The target is a DUF4325 domain-containing protein from Candidatus Altarchaeales, and the sequence shown may be just one domain of it. The site spans several helices and nearby loops, including the target's C-terminal stretch.

Target sequence: MKEINVSIFQILKRDIGGYRHEIQYIRNTIEEKMQSAKENVKVINVDFKEITLVTHSFADEIFSVKEGFEKQNKKVEFINMNDDVRKMIEIIHRRRPYILKNREEAISKHTYPDADKIIRVVAN

Starting design, a 64-residue minibinder: MEKTLEEKLDEAADLFEEATRNATYEEAYAFADYIFRRLLRELGGAFEEMLDANPRFRRMFFGQ

Folding the sequences together gives this model.
Amino acid sequence: MKEINVSIFQILKRDIGGYRHEIQYIRNTIEEKMQSAKENVKVINVDFKEITLVTHSFADEIFSVKEGFEKQNKKVEFINMNDDVRKMIEIIHRRRPYILKNREEAISKHTYPDADKIIRVVAN
Amino acid sequence: MEKTLEEKLDEAADLFEEATRNATYEEAYAFADYIFRRLLRELGGAFEEMLDANPRFRRMFFGQ
């Protein structure tokens, strides 16, 4: 059985998984390792070693990566999660139908002036 | 007089609490995600240091 291992820490170079576009680096790495394999890859291990925290959006997107490859008849395993990361993944898994349904509504309700004020306080 | 970093991060946390007081979980998460993305893009490693420096500020994004 051919499997590959993808280290989130080695890709991101930090212990926090923070944003959706960071997942694209992980997706690209999975695709590169699968393309380089001489045999058909069946198992993809996504390794959370040294990752201490993930945001909701990171967890949501890594779950989308898992589902996408599972539709291609690959098994995706999340391994070496600490308790905090595991809890976030479980919350997102349970809530994904509601998150996906409400994503457009949440964006449209978002008041960018309030967010810009917070950003200016921190950055200035 | 310039605000200290601690004062800025506390003020940001206060503003976040005010802005999200009546938000659903999903609304607060989308709002926090937008701020996280902007601060990481604009500040890079300095933002990561800020997260380490102030638990209230860090809690905005991670719930802990």

All structures and binding changes here come from a computational model judging predicted interfaces, not from measurement. Each variant mutates the binder's parent sequence, meaning the best design so far, and is compared with it.

## Variant 1

Q: Binder I35, in helix 2, rests against target A115 and I118. What does I35L do?

A: The predicted chance of binding is about unchanged, so I35 stays. Leucine keeps both contacts and adds target I119, suggesting that either hydrophobic shape fits.

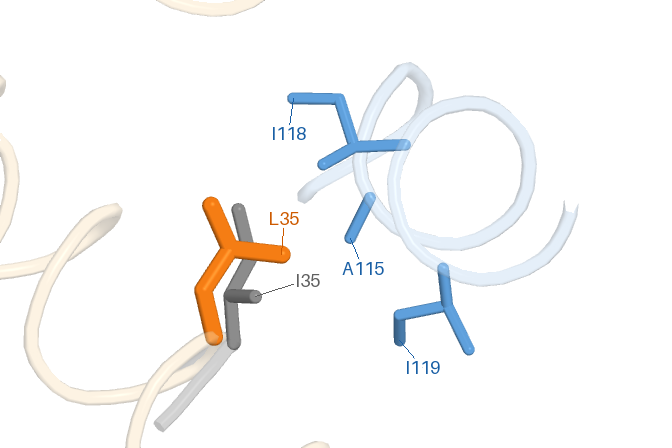
I35L beside target A115, I118 and I119, with the old side chain gray, the new one orange and target residues blue. Only one of the repeated predictions is pictured each time, with dashes for its possible hydrogen bonds; only those that persist from model to model count as bonds in the text.

## Variant 2

Q: Binder L15 (helix 1) contacts target K117 and I118, while binder F61 (helix 4) grazes target H56. How do L15W and F61M fare?

A: The variant is less likely to bind, by the model, and is dropped. No reliable pose emerges to show which mutation is responsible.

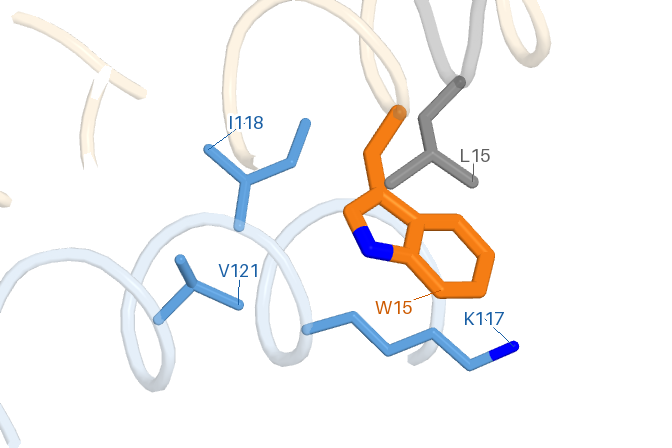
L15W with target K117, I118 and V121.

## Variant 3

Q: What about I35E with L40Y, both in helix 2? The isoleucine meets target A115 and I118, and the leucine brushes target R14.

A: Binding is predicted to be less likely, and neither is kept. The pose is uncertain, though placing a charge against a hydrophobic patch may contribute.

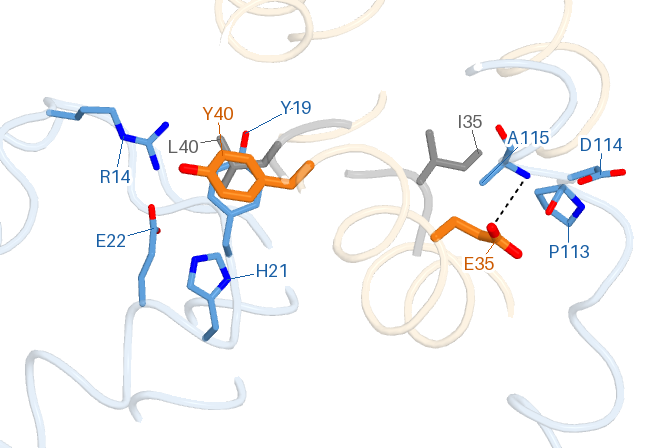
I35E and L40Y with target residues including R14, Y19 and A115.

## Variant 4

Q: Binder Y34 (helix 2) lies against target Y112 and A115, while binder E48 (helix 3) has no lasting target contact. What follows from Y34E and E48M?

A: By the model, this variant is more likely to bind, and it becomes the parent sequence. E34 only skims target Y112, and M48 just reaches target R14 and I16. Such light contacts do not clearly explain the gain or assign it to either mutation.

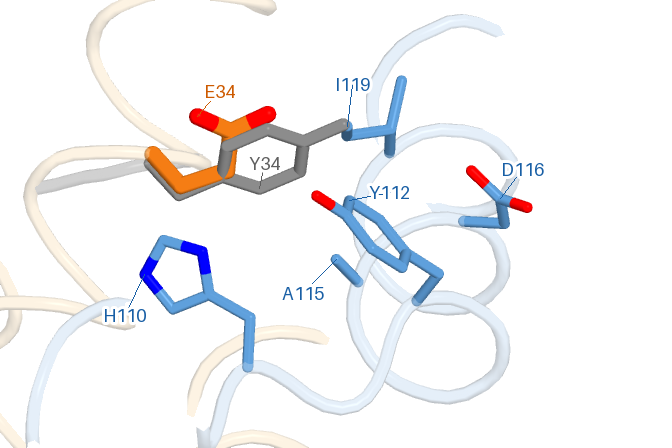
Y34E with target residues including Y112 and A115.

## Variant 5

Q: Binder F16 (helix 1) and E34 lightly touch target I118 and Y112, respectively. What happens with F16I and E34V?

A: The model finds binding far less likely, so the parent sequence stands. Without a dependable pose, the cause remains open.

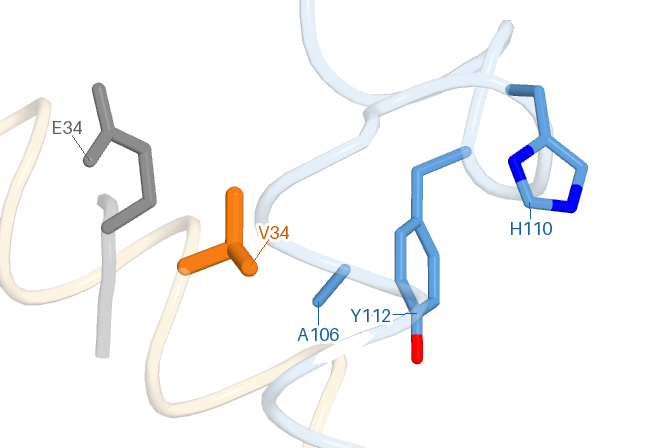
E34V with target A106, H110 and Y112.

## Variant 6

Q: Binder F31 (helix 2) sits among target H110, D114, A115 and I118, and binder F61 grazes target T55 and H56. What do F31W and F61Y do?

A: They make binding much less likely in the model and are discarded. Both add bulk, so crowding is possible, but there is no trustworthy pose to confirm it.

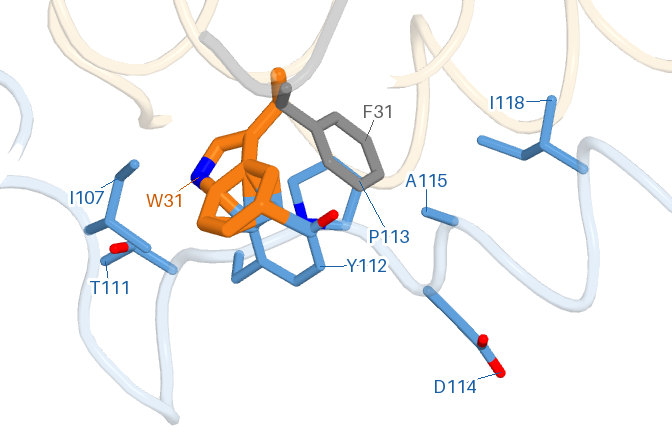
F31W with target residues including D114, A115 and I118.

## Variant 7

Q: What does F61E do alone, replacing the ring that grazes target T55 and H56?

A: This variant is far less likely to bind, by the model, and F61 stays. The binder cannot be placed reliably. Since the ring makes so little target contact, it may instead support the binder's own fold.

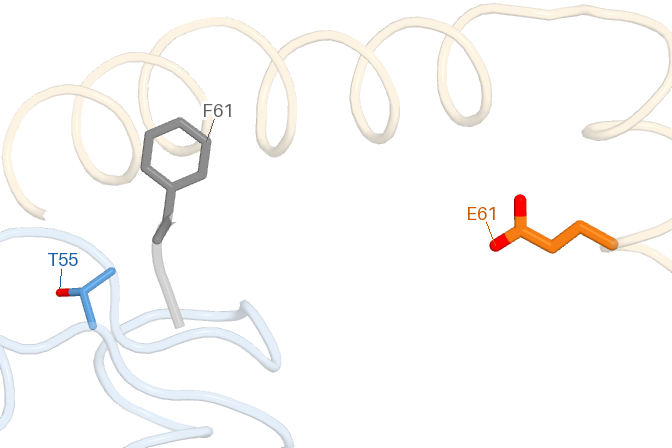
F61E, overlaid on the parent's pose, near target T55.

## Variant 8

Q: Binder Y29, in helix 2, leans on target H56. How does Y29W compare?

A: It is about as likely to bind, by the model, and is not adopted. Tryptophan also meets target H56, so the larger ring apparently adds little.

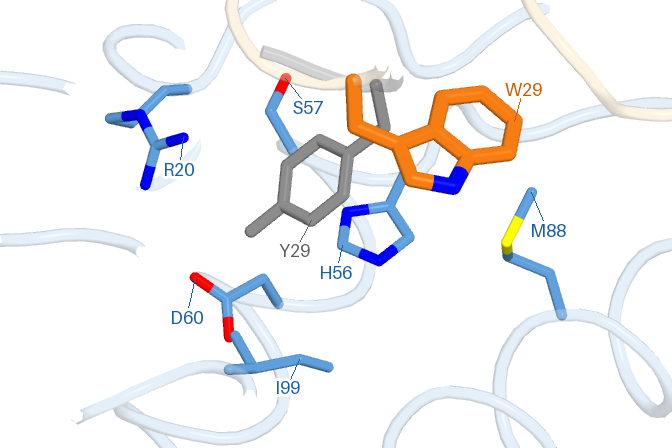
Y29W with target residues including H56 and S57.

## Variant 9

Q: What happens with F61D, where the binder's phenylalanine lightly contacts target T55 and H56?

A: Modelled binding becomes far less likely, and the mutation is rejected. Like glutamate, aspartate yields no dependable pose, consistent with a position suited to a hydrophobic ring.

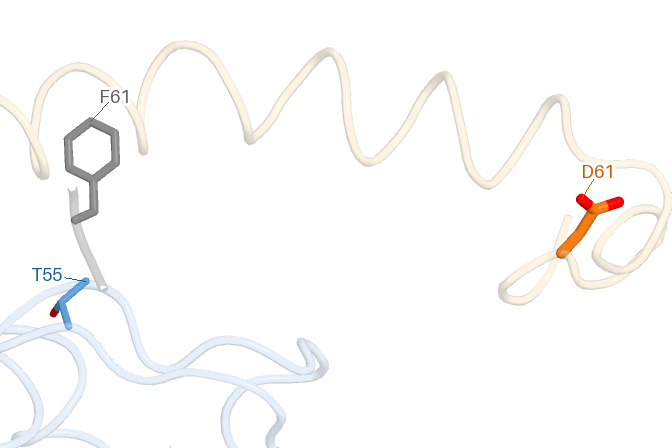
F61D, overlaid on the parent's pose, near target T55.

## Variant 10

Q: Binder A12 (helix 1) just reaches target I118, V121 and V122. Binder R38 (helix 2) forms a salt bridge with target D116 and contacts I119. What comes of A12F with R38K?

A: The pair is set aside as much less likely to bind, by the model. The pose is unresolved, and either crowding by phenylalanine or a disrupted salt bridge could be responsible.

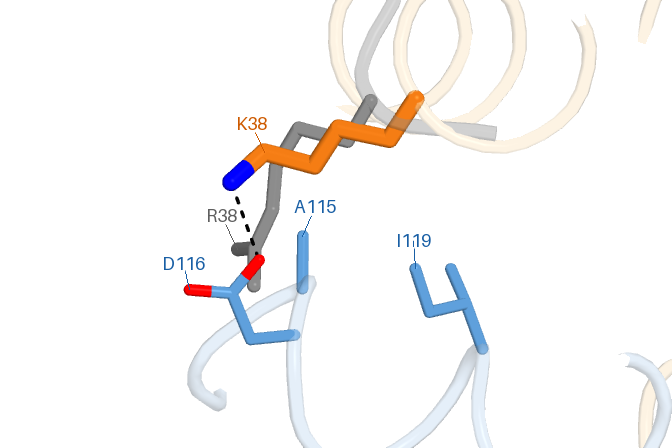
R38K with target A115, D116 and I119.

## Variant 11

Q: How do M48I and F61Y fare? The methionine brushes target R14 and I16, and the phenylalanine brushes target T55 and H56.

A: The model rates the variant less likely to bind, and the parent sequence remains. No reliable pose explains why. F61Y appears in both this setback and variant 6, but never alone.

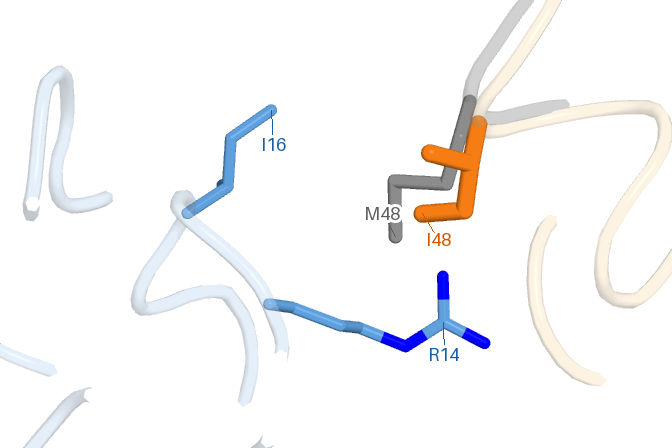
M48I, overlaid on the parent's pose, near target R14 and I16.

## Variant 12

Q: Binder A12 skims target I118, V121 and V122, while binder E42 (helix 2) skims target I119 and A123. What do A12E and E42R do?

A: Binding is far less likely, by the model, and both are dropped. The placement is uncertain, but glutamate may be poorly suited to the nonpolar surface facing position 12.

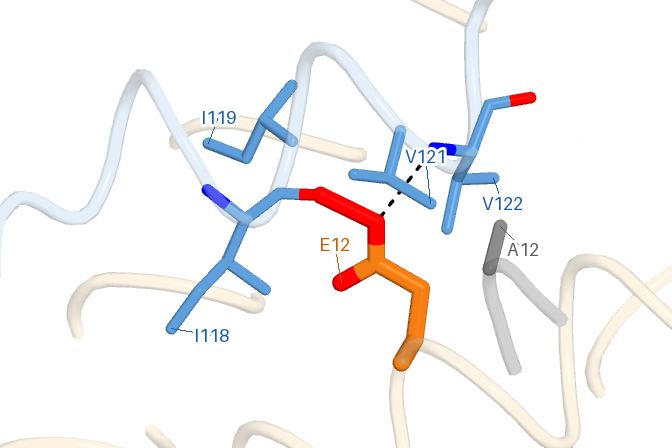
A12E with target I118, I119, V121 and V122.

## Variant 13

Q: What does F31L do where the binder's ring meets target H110, D114, A115 and I118?

A: The variant is predicted to be more likely to bind and becomes the parent sequence. Leucine contacts target T111, D114 and A115. Binder F16 and A30 now settle against target I118 and A106, respectively, and binder Y29 hydrogen-bonds to target D60. A smaller side chain may let its neighbours sit closer.

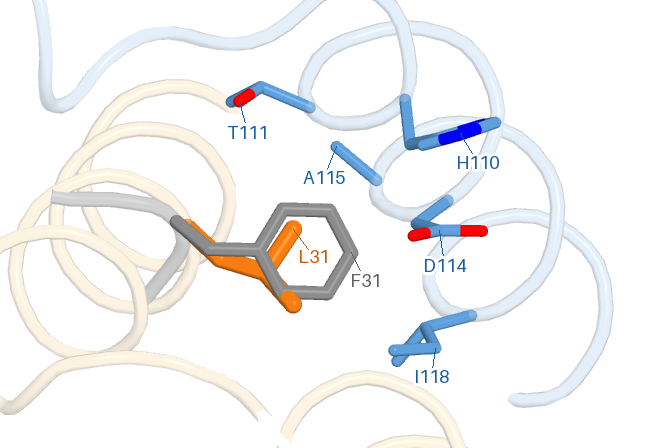
F31L with target H110, T111, D114, A115 and I118.

## Variant 14

Q: Binder K8 (helix 1) hydrogen-bonds to the backbone of target N124. Binder E26 (helix 2) forms a salt bridge with target R95 and touches Y98 and I99. What about K8R with E26L?

A: Together they make binding far more likely, by the model, and both carry forward. R8 lies against target V121 and N124 and hydrogen-bonds to the backbone of V122 and N124. L26 gives up the salt bridge but contacts target Y98, I99, N102 and A106.

Binder L15 and Y25 gain target V121 and Y98, respectively, while binder Y29 loses target D60 and I99. Arginine's extra hydrogen-bond donors and leucine's nonpolar surface may both help, but their effects cannot be separated.

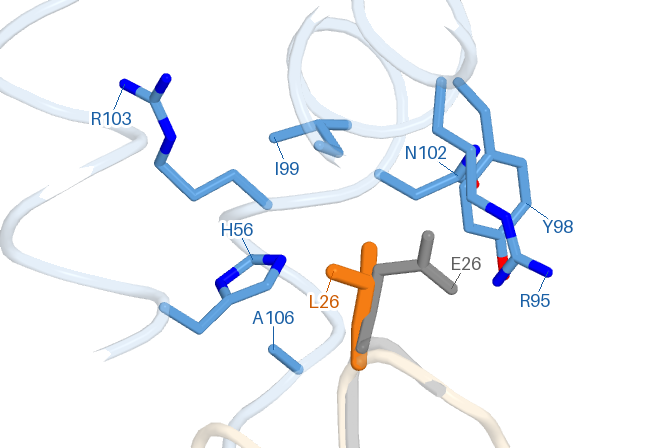
E26L with target residues including R95, Y98, I99 and N102.

## Variant 15

Q: Binder Q64, in the terminal loop, scarcely reaches target D84. What does Q64L change?

A: The model makes this variant much more likely to bind, and it is the new parent sequence. Leucine rests on target L53 and D84, perhaps anchoring the tail through hydrophobic contact.

Binder A30 and F36 gain target I107 and I16, respectively, and binder D33 hydrogen-bonds to the backbone of target R20. Binder Y25 loses its hydrogen bond to target H56 and its contact with I91, and binder L26 leaves target A106.

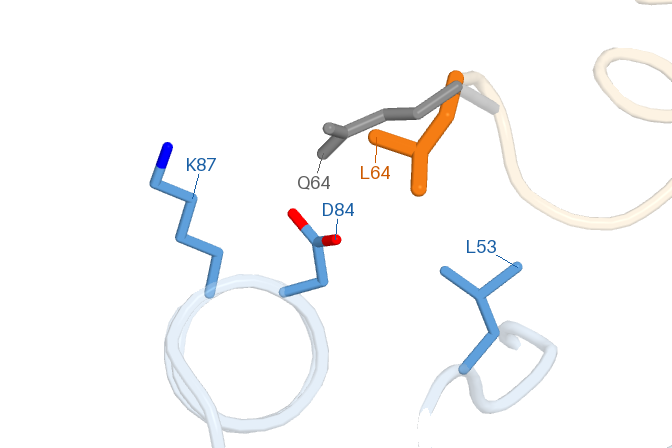
Q64L with target L53, D84 and K87.

## Variant 16

Q: Binder R8 now touches target V121 and N124 and hydrogen-bonds to the backbone of V121 and V122. Binder L40 meets target R14 and Y19. What follows from R8K and L40Y?

A: The variant is far less likely to bind, by the model, and is not kept. Lysine makes only a hydrogen bond to the backbone of target N124, while tyrosine keeps leucine's partners. Among other shifts, binder L15 loses target V121, and binder D33 loses target Y19 and R20. Losing arginine's contacts is a plausible cause, though L40Y may contribute.

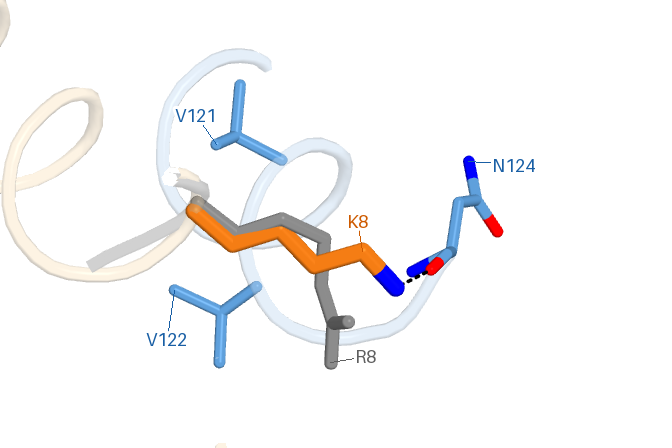
R8K with target V121, V122 and N124.

## Variant 17

Q: What does A12I do alone, where the binder's alanine grazes target I118, V121 and V122?

A: Binding is predicted to be far less likely, so A12 stays. Isoleucine presses against those same residues, and binder R8 and Y25 gain contacts. However, binder L9 loses target V122, and binder L15 loses target K117 and V121. The added bulk may wedge helix 1 away, which would also fit the variants containing A12F and A12E.

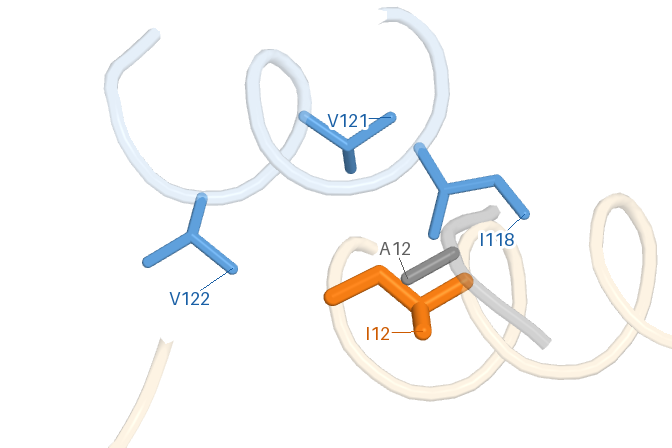
A12I with target I118, V121 and V122.

## The design and its interface

The best design overall is variant 15, carrying K8R, E26L, F31L, Y34E, E48M and Q64L. By the model, it is far more likely to bind than the starting design, and its interface is predicted with confidence.

Final sequence: MEKTLEERLDEAADLFEEATRNATYLEAYALADEIFRRLLRELGGAFMEMLDANPRFRRMFFGL

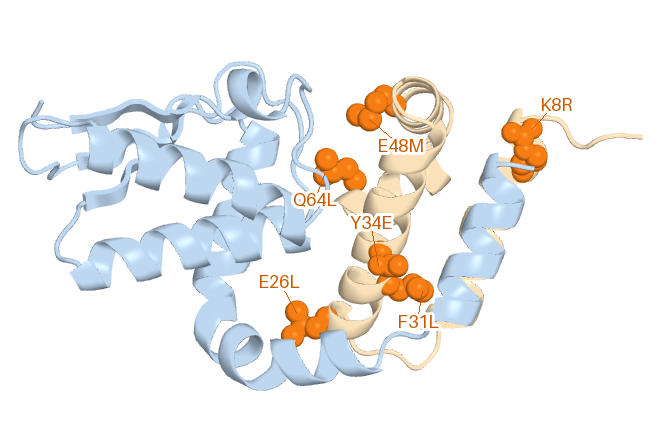
The final complex, with the target pale blue, the binder pale orange and side chains that differ from the start as orange spheres.

The predictions favor a broad hydrophobic face. Binder L9, L15, F16, I35, L39, M50 and F57 cover the target's last helix around I118, I119 and V122. Binder F36, F62 and L64 cover the target loops around I16 and L53 to T55. Leucine is favored at binder positions 31 and 64, each tested alone.

Support for binder L26 against target Y98 and I99, for binder R8 bonding to the target's terminal backbone, and for binder E34 and M48 comes only from paired mutations. Binder R38 retains its salt bridge to target D116. On the binder, position 35 accepts isoleucine or leucine, and position 29 accepts tyrosine or tryptophan.

The predictions also favor keeping binder A12 small and F61 as phenylalanine, although both make little target contact. They argue against bulk at position 12, acidic residues at position 61 and, more tentatively, a negative charge at position 35 or a larger ring at position 31.